Side chains at the interface between a minibinder and a DUF695 protein

The surface covered by this binder consisted of a helix, the neighboring strands and the loops around them. It belonged to a DUF695 domain-containing protein from a Candidatus Lokiarchaeota archaeon, and the 92-residue minibinder met it mainly with four strands. Nothing was measured in the laboratory; all structures and effects on binding were computed.

Target sequence: MDKHILDYFNGKLYHKETIKNWQLPPFLEEQLGLDEYEYFFFTTSTEKEKHGNNHIHISLFPIKYDLVYLLEVETSTILPKLLHESLNLIKQAGKDIITSTGFCSSENLCYFGIFFSSKNVEQFDNLLDQIKKLENVHDALVFQYSCEGCKQI

Starting binder: NDNSKLKVKEAELIPISQGRAILFITVESDIDDEELSDSEILRIRSGLSGYKVKEIEQLYKREYLYFLQIMFDSDIDDDDIDDFVEDFNKNN

In silico complex, binder last:
Amino acid sequence: MDKHILDYFNGKLYHKETIKNWQLPPFLEEQLGLDEYEYFFFTTSTEKEKHGNNHIHISLFPIKYDLVYLLEVETSTILPKLLHESLNLIKQAGKDIITSTGFCSSENLCYFGIFFSSKNVEQFDNLLDQIKKLENVHDALVFQYSCEGCKQI
Amino acid sequence: NDNSKLKVKEAELIPISQGRAILFITVESDIDDEELSDSEILRIRSGLSGYKVKEIEQLYKREYLYFLQIMFDSDIDDDDIDDFVEDFNKNN
């Protein structure tokens, strides 16, 4: 049992031409900004409160680059200040924040994830060291999403 | 629920870029449900009606405390959030 956010929160990165091939209604293509952005990060999650297990929340996030990373932070509890500090560290590293999510698997074992985009492939060792020094953080790691449909034609 | 007592306990605003921000709040409710109801979320959204709220997501619940993420597609600053918290807690 290794990647808790990846088991819960699905994400895929697409080039705009792949999204165009979905043939969405024109009003949705306009709202997404399909002519303005090259890449889109597609996410799905299950919303249990309102509709049980048959309700899926789908989001598309326009992004500039073909790289998306997930910073996953293992913590004893999820606090607004911890999320604030973590997001600020990512912003200070010059990265584009996409969204965040979180859950707790038990009373004292929680995970939150921050999705961000980067212009270049990186290792993030310094960012991870900074995150691990934050109060209540037990561990942190970075996962890279590959871009499906981003290969050159 | 319309009758539940809600109180914002903590709020942390992160500007992402011009016209975009994320707000994290902790909301206390006197009703012990797994998630905030649609009406409770609407009360929070109504307190932010002057801004473009893209999304409100509940991240976690512990006892009567609900941790929410709110994404904005408008300019918003710490003074705006302080006003929201004060007005919301006064009226809810």

At the start, binder residues E12, I14, F24 and F67 lay against the target helix between P80 and L87, while binder L59, Y60, Q69 and M71 followed the target strand from T99 to C104. Each mutant was made from the best design so far, initially this starting binder.

The predicted affinity of the R62E mutant came out behind that of the starting design. On strand 3, the arginine had only grazed target S76, T77 and E107. The mutant could not be placed reliably, but a glutamate here may have been repelled by E107.

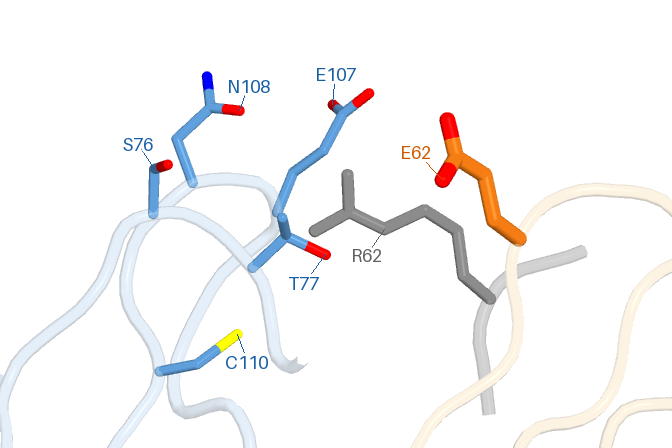
R62E is shown near target S76, T77 and E107, with the old side chain gray, the new one orange and target residues blue. In every panel, a dashed line is a polar contact in that particular model; only those that persist from model to model count as bonds in the text.

Modeling suggested that, upon L13F/R20L, the binder lost affinity. L13 on strand 1 had brushed target H84, and R20 on strand 2 had no stable partner. These sparse contacts did not explain the loss, and the mutant's position was uncertain.

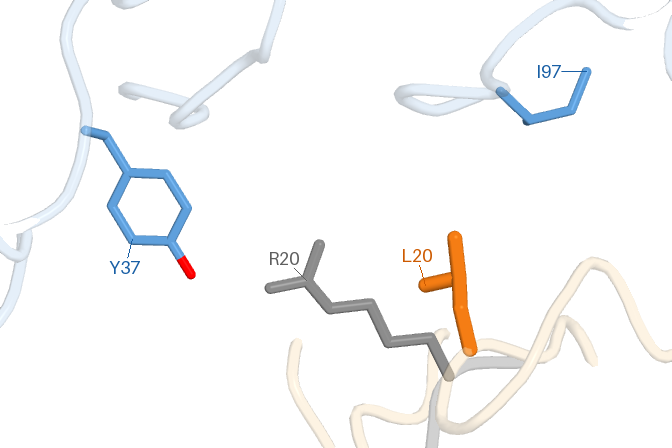
R20L is shown with target Y37 and I97.

The predicted outcome for P15K was essentially unchanged affinity. This strand 1 position hydrogen-bonded to target K91 through its backbone both before and after, which probably made the side chain less important. Proline was kept.

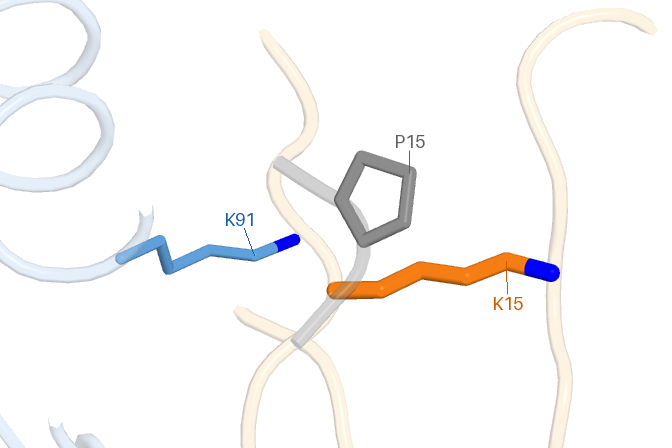
P15K is shown beside target K91.

I22T amounted to a setback in predicted binding. The isoleucine on strand 2 had sat just within reach of target L87 and I97. No dependable complex emerged for threonine, which was perhaps too small and polar for those hydrophobic neighbors.

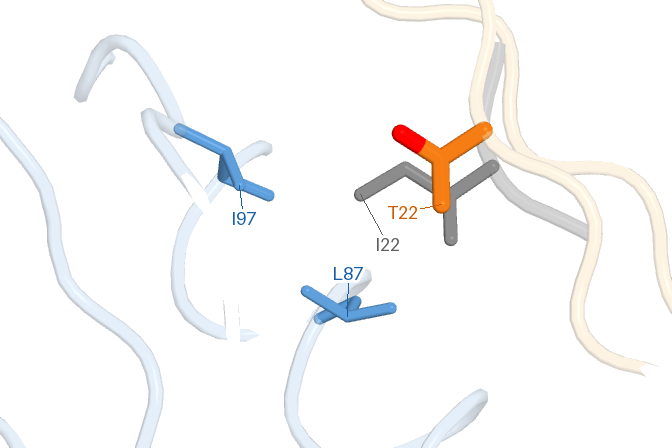
I22T is shown with target L87 and I97.

For E10F, computed binding was lower. The glutamate on strand 1 had made only marginal contact with target P80. Aromatic rings often stack well on proline, but this mutant had no trustworthy placement, and the cause remained unclear.

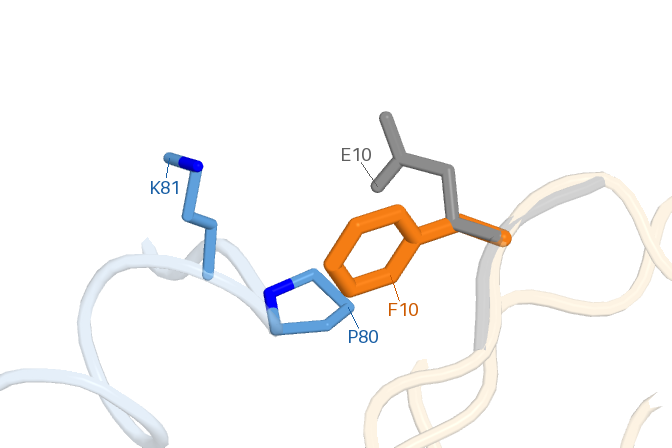
E10F, laid onto the earlier design's pose, is shown near target P80 and K81.

Set against the starting design, the L59G mutant fell behind in predicted affinity. The leucine on strand 3 had rested against target T101, whereas the mutant's fit was uncertain. Glycine presumably gave up that packing and may also have loosened the strand.

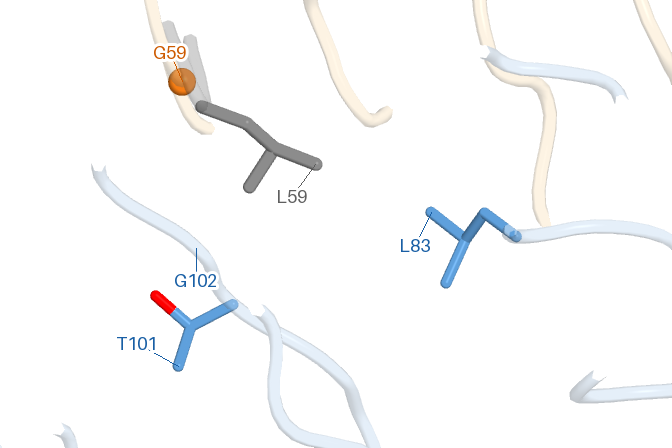
L59G is shown with target L83, T101 and G102.

Modeling suggested that, upon I22L/T26A, the binder gained a great deal of affinity. On strand 2, L22 packed against target L87, which isoleucine had scarcely reached, while position 26 still only skimmed target P80. Binder I14 added contacts with target N88 and K91, and binder S17 with target D96, although binder E12 lost its hydrogen bond to target H84. Leucine branches farther from the backbone and may have fitted the helix better, but neither mutation was tested alone. Both were carried forward.

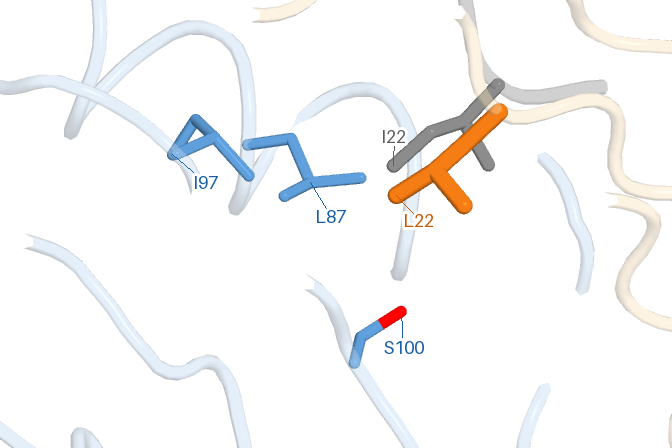
I22L is shown with target L87, I97 and S100.

The predicted outcome for K54E/Q69L was a large loss of affinity. K54 on strand 3 had hardly touched target L60 and F61, but Q69 on strand 4 had hydrogen-bonded to both the backbone and the side chain of target S100. Leucine cannot make those bonds, so it was the likelier culprit, though the mutations came together and gave no reliable complex.

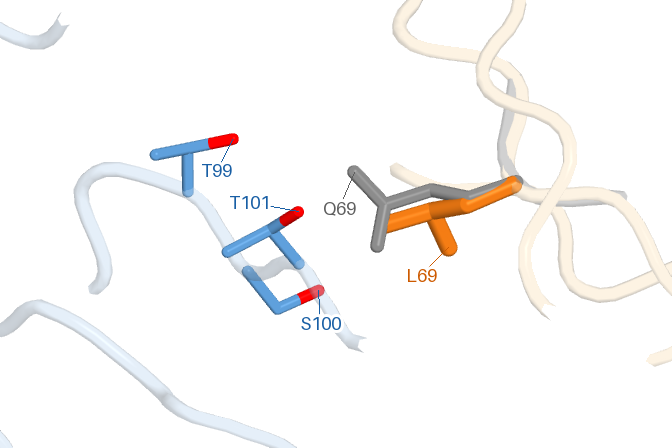
Q69L, laid onto the earlier design's pose, is shown with target T99, S100 and T101.

E12Y amounted to an improvement in predicted binding. Like the glutamate, the tyrosine on strand 1 lay against target P80, K81 and H84, and its ring plausibly covered them more broadly while retaining a polar tip. Binder F24 gained contact with target H84 and binder F67 with target I78, while losses included a salt bridge from binder E35 to target K50. This became the best design so far.

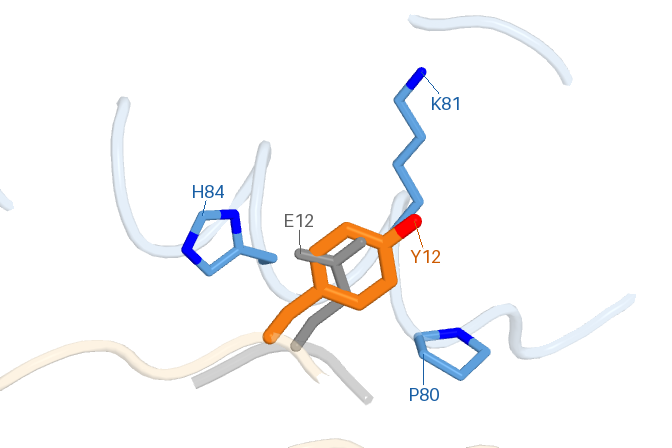
E12Y is shown with target P80, K81 and H84.

For Y12F, computed binding was far lower. Without its hydroxyl, the ring still met target P80 and H84 but no longer K81. Both glutamate and tyrosine had reached that lysine, suggesting that an oxygen-bearing tip mattered here. Tyrosine stayed.

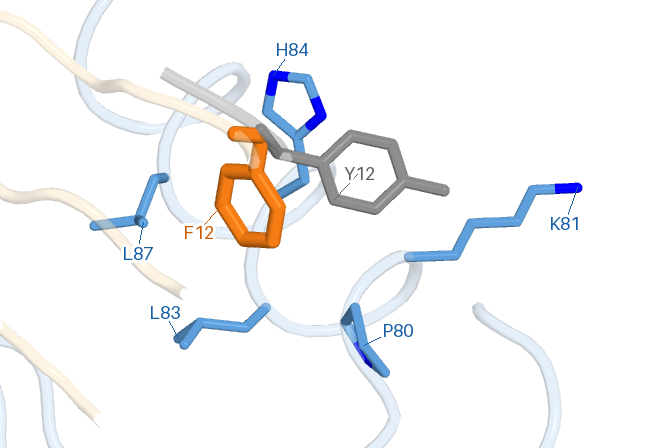
Y12F is shown near target P80, K81 and H84.

The predicted affinity of the I14E mutant came out about even with the best design so far. The isoleucine on strand 1 had packed against target H84, L87, N88 and K91. Glutamate kept contact with L87, hydrogen-bonded to H84 and N88, and formed a salt bridge with K91. Those bonds may only have repaid the cost of taking a charge out of water. Isoleucine was retained.

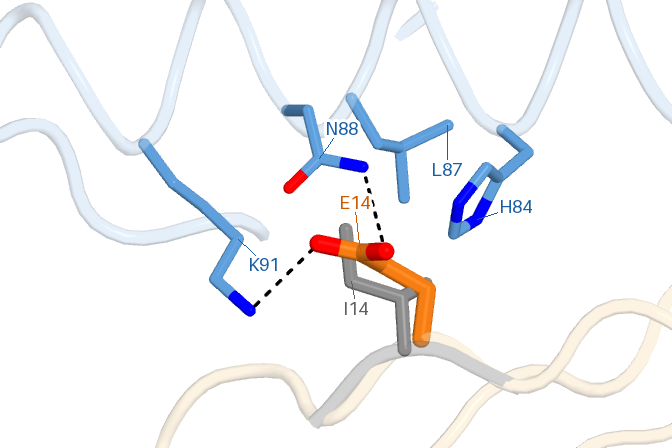
I14E is shown with target H84, L87, N88 and K91.

Modeling suggested that, upon F24W/E57R, the binder lost much of its affinity. F24 on strand 2 had nestled among target P80, L83, H84 and L87, and E57 on strand 3 had hydrogen-bonded to target T101. Tryptophan may have crowded the helix, or arginine may have disrupted the polar contact; the mutant could not be positioned with confidence.

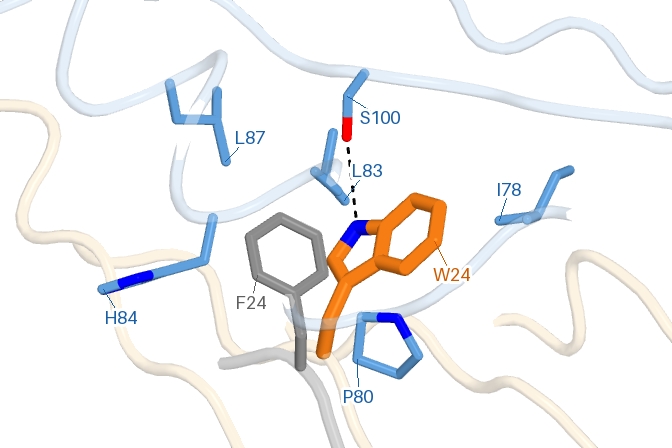
F24W is shown among target P80, L83, H84 and L87.

Y60D represented an improvement in predicted binding. The tyrosine on strand 3 had leaned on target T77, I78, C104 and C110. Aspartate still touched I78 and C104 and added a hydrogen bond to the I78 backbone, while binder R62 gained one to the backbone of target S76. A short hydrogen-bond acceptor apparently suited this loop better than a large ring. The mutation was carried forward.

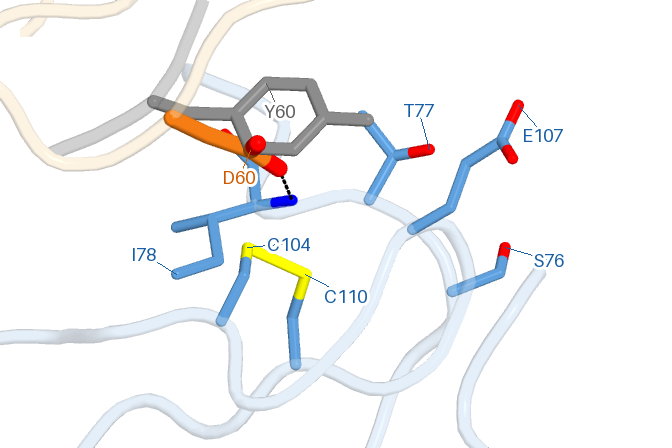
Y60D is shown with target S76, T77, I78, C104 and C110.

For F24Q, computed binding held roughly steady. Glutamine kept the ring's contacts with target P80, L83 and H84, lost L87, and hydrogen-bonded to H84. The new bond may have offset the lost packing. Phenylalanine remained.

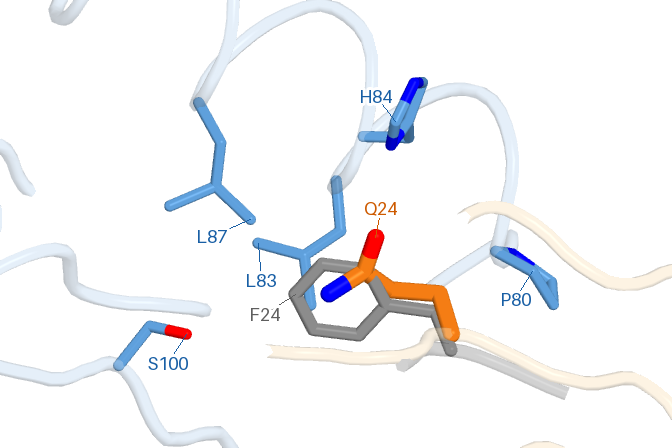
F24Q is shown with target P80, L83, H84 and L87.

The L22E mutant trailed the best design so far in predicted affinity. By this stage the leucine touched target L87 and S100 only lightly. Glutamate hydrogen-bonded to S100, but binder S17 lost its bonds to the backbone of target I97, and binder Q18 left target Y37. As with threonine, a polar group here seemed to cost more than it returned.

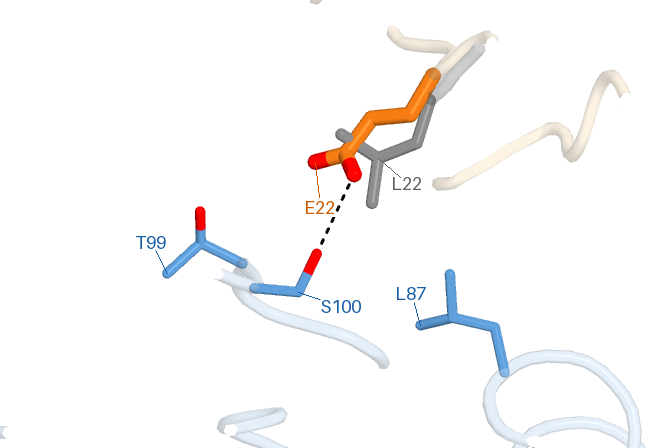
L22E is shown with target L87, T99 and S100.

Modeling suggested that, upon F24Y, the binder retained about the same affinity. The ring still lay against target P80, L83 and L87, though no longer H84, and gained a hydrogen bond to target S100. Binder S17 lost its backbone pairing with target I97, so gains and losses may have canceled. The mutation was not adopted.

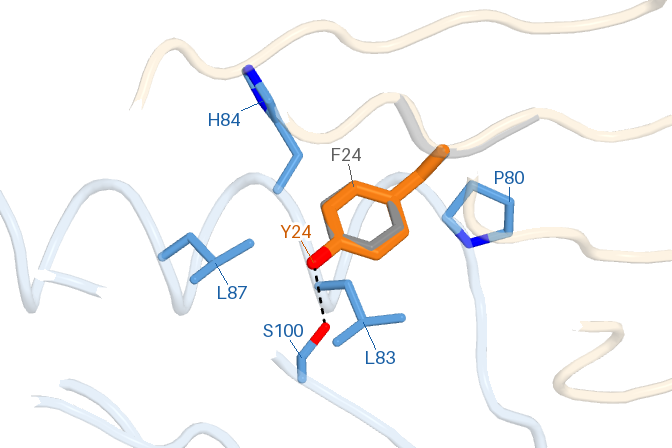
F24Y is shown with target P80, L83, H84, L87 and S100.

The best design overall carried E12Y/I22L/T26A/Y60D. It had a confidently modeled interface and was predicted to bind far better than the starting design.

Final binder: NDNSKLKVKEAYLIPISQGRALLFIAVESDIDDEELSDSEILRIRSGLSGYKVKEIEQLDKREYLYFLQIMFDSDIDDDDIDDFVEDFNKNN

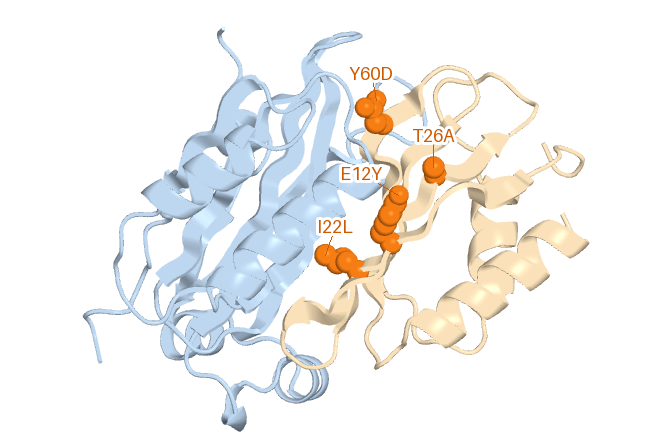
The final complex is shown with the target pale blue, the binder pale orange and the side chains changed from the start as orange spheres.

Along the target helix, the predictions favored tyrosine at binder position 12 and a hydrophobic side chain at 22, with leucine, introduced alongside A26, faring best. Binder position 14 accepted isoleucine or glutamate, and 24 accepted phenylalanine, tyrosine or glutamine, so added hydrogen bonds did not guarantee a gain. Along the target strand and loops, the predictions favored keeping binder L59 for packing, using aspartate at 60 to reach the backbone of target I78, and retaining the hydrogen-bonding R62 and probably Q69.

They argued against removing the hydroxyl of binder Y12, and against threonine or glutamate at 22, phenylalanine at 10, glycine at 59 and charge reversal at 62. L13F/R20L, K54E/Q69L and F24W/E57R were also disfavored, although each was judged only as a pair.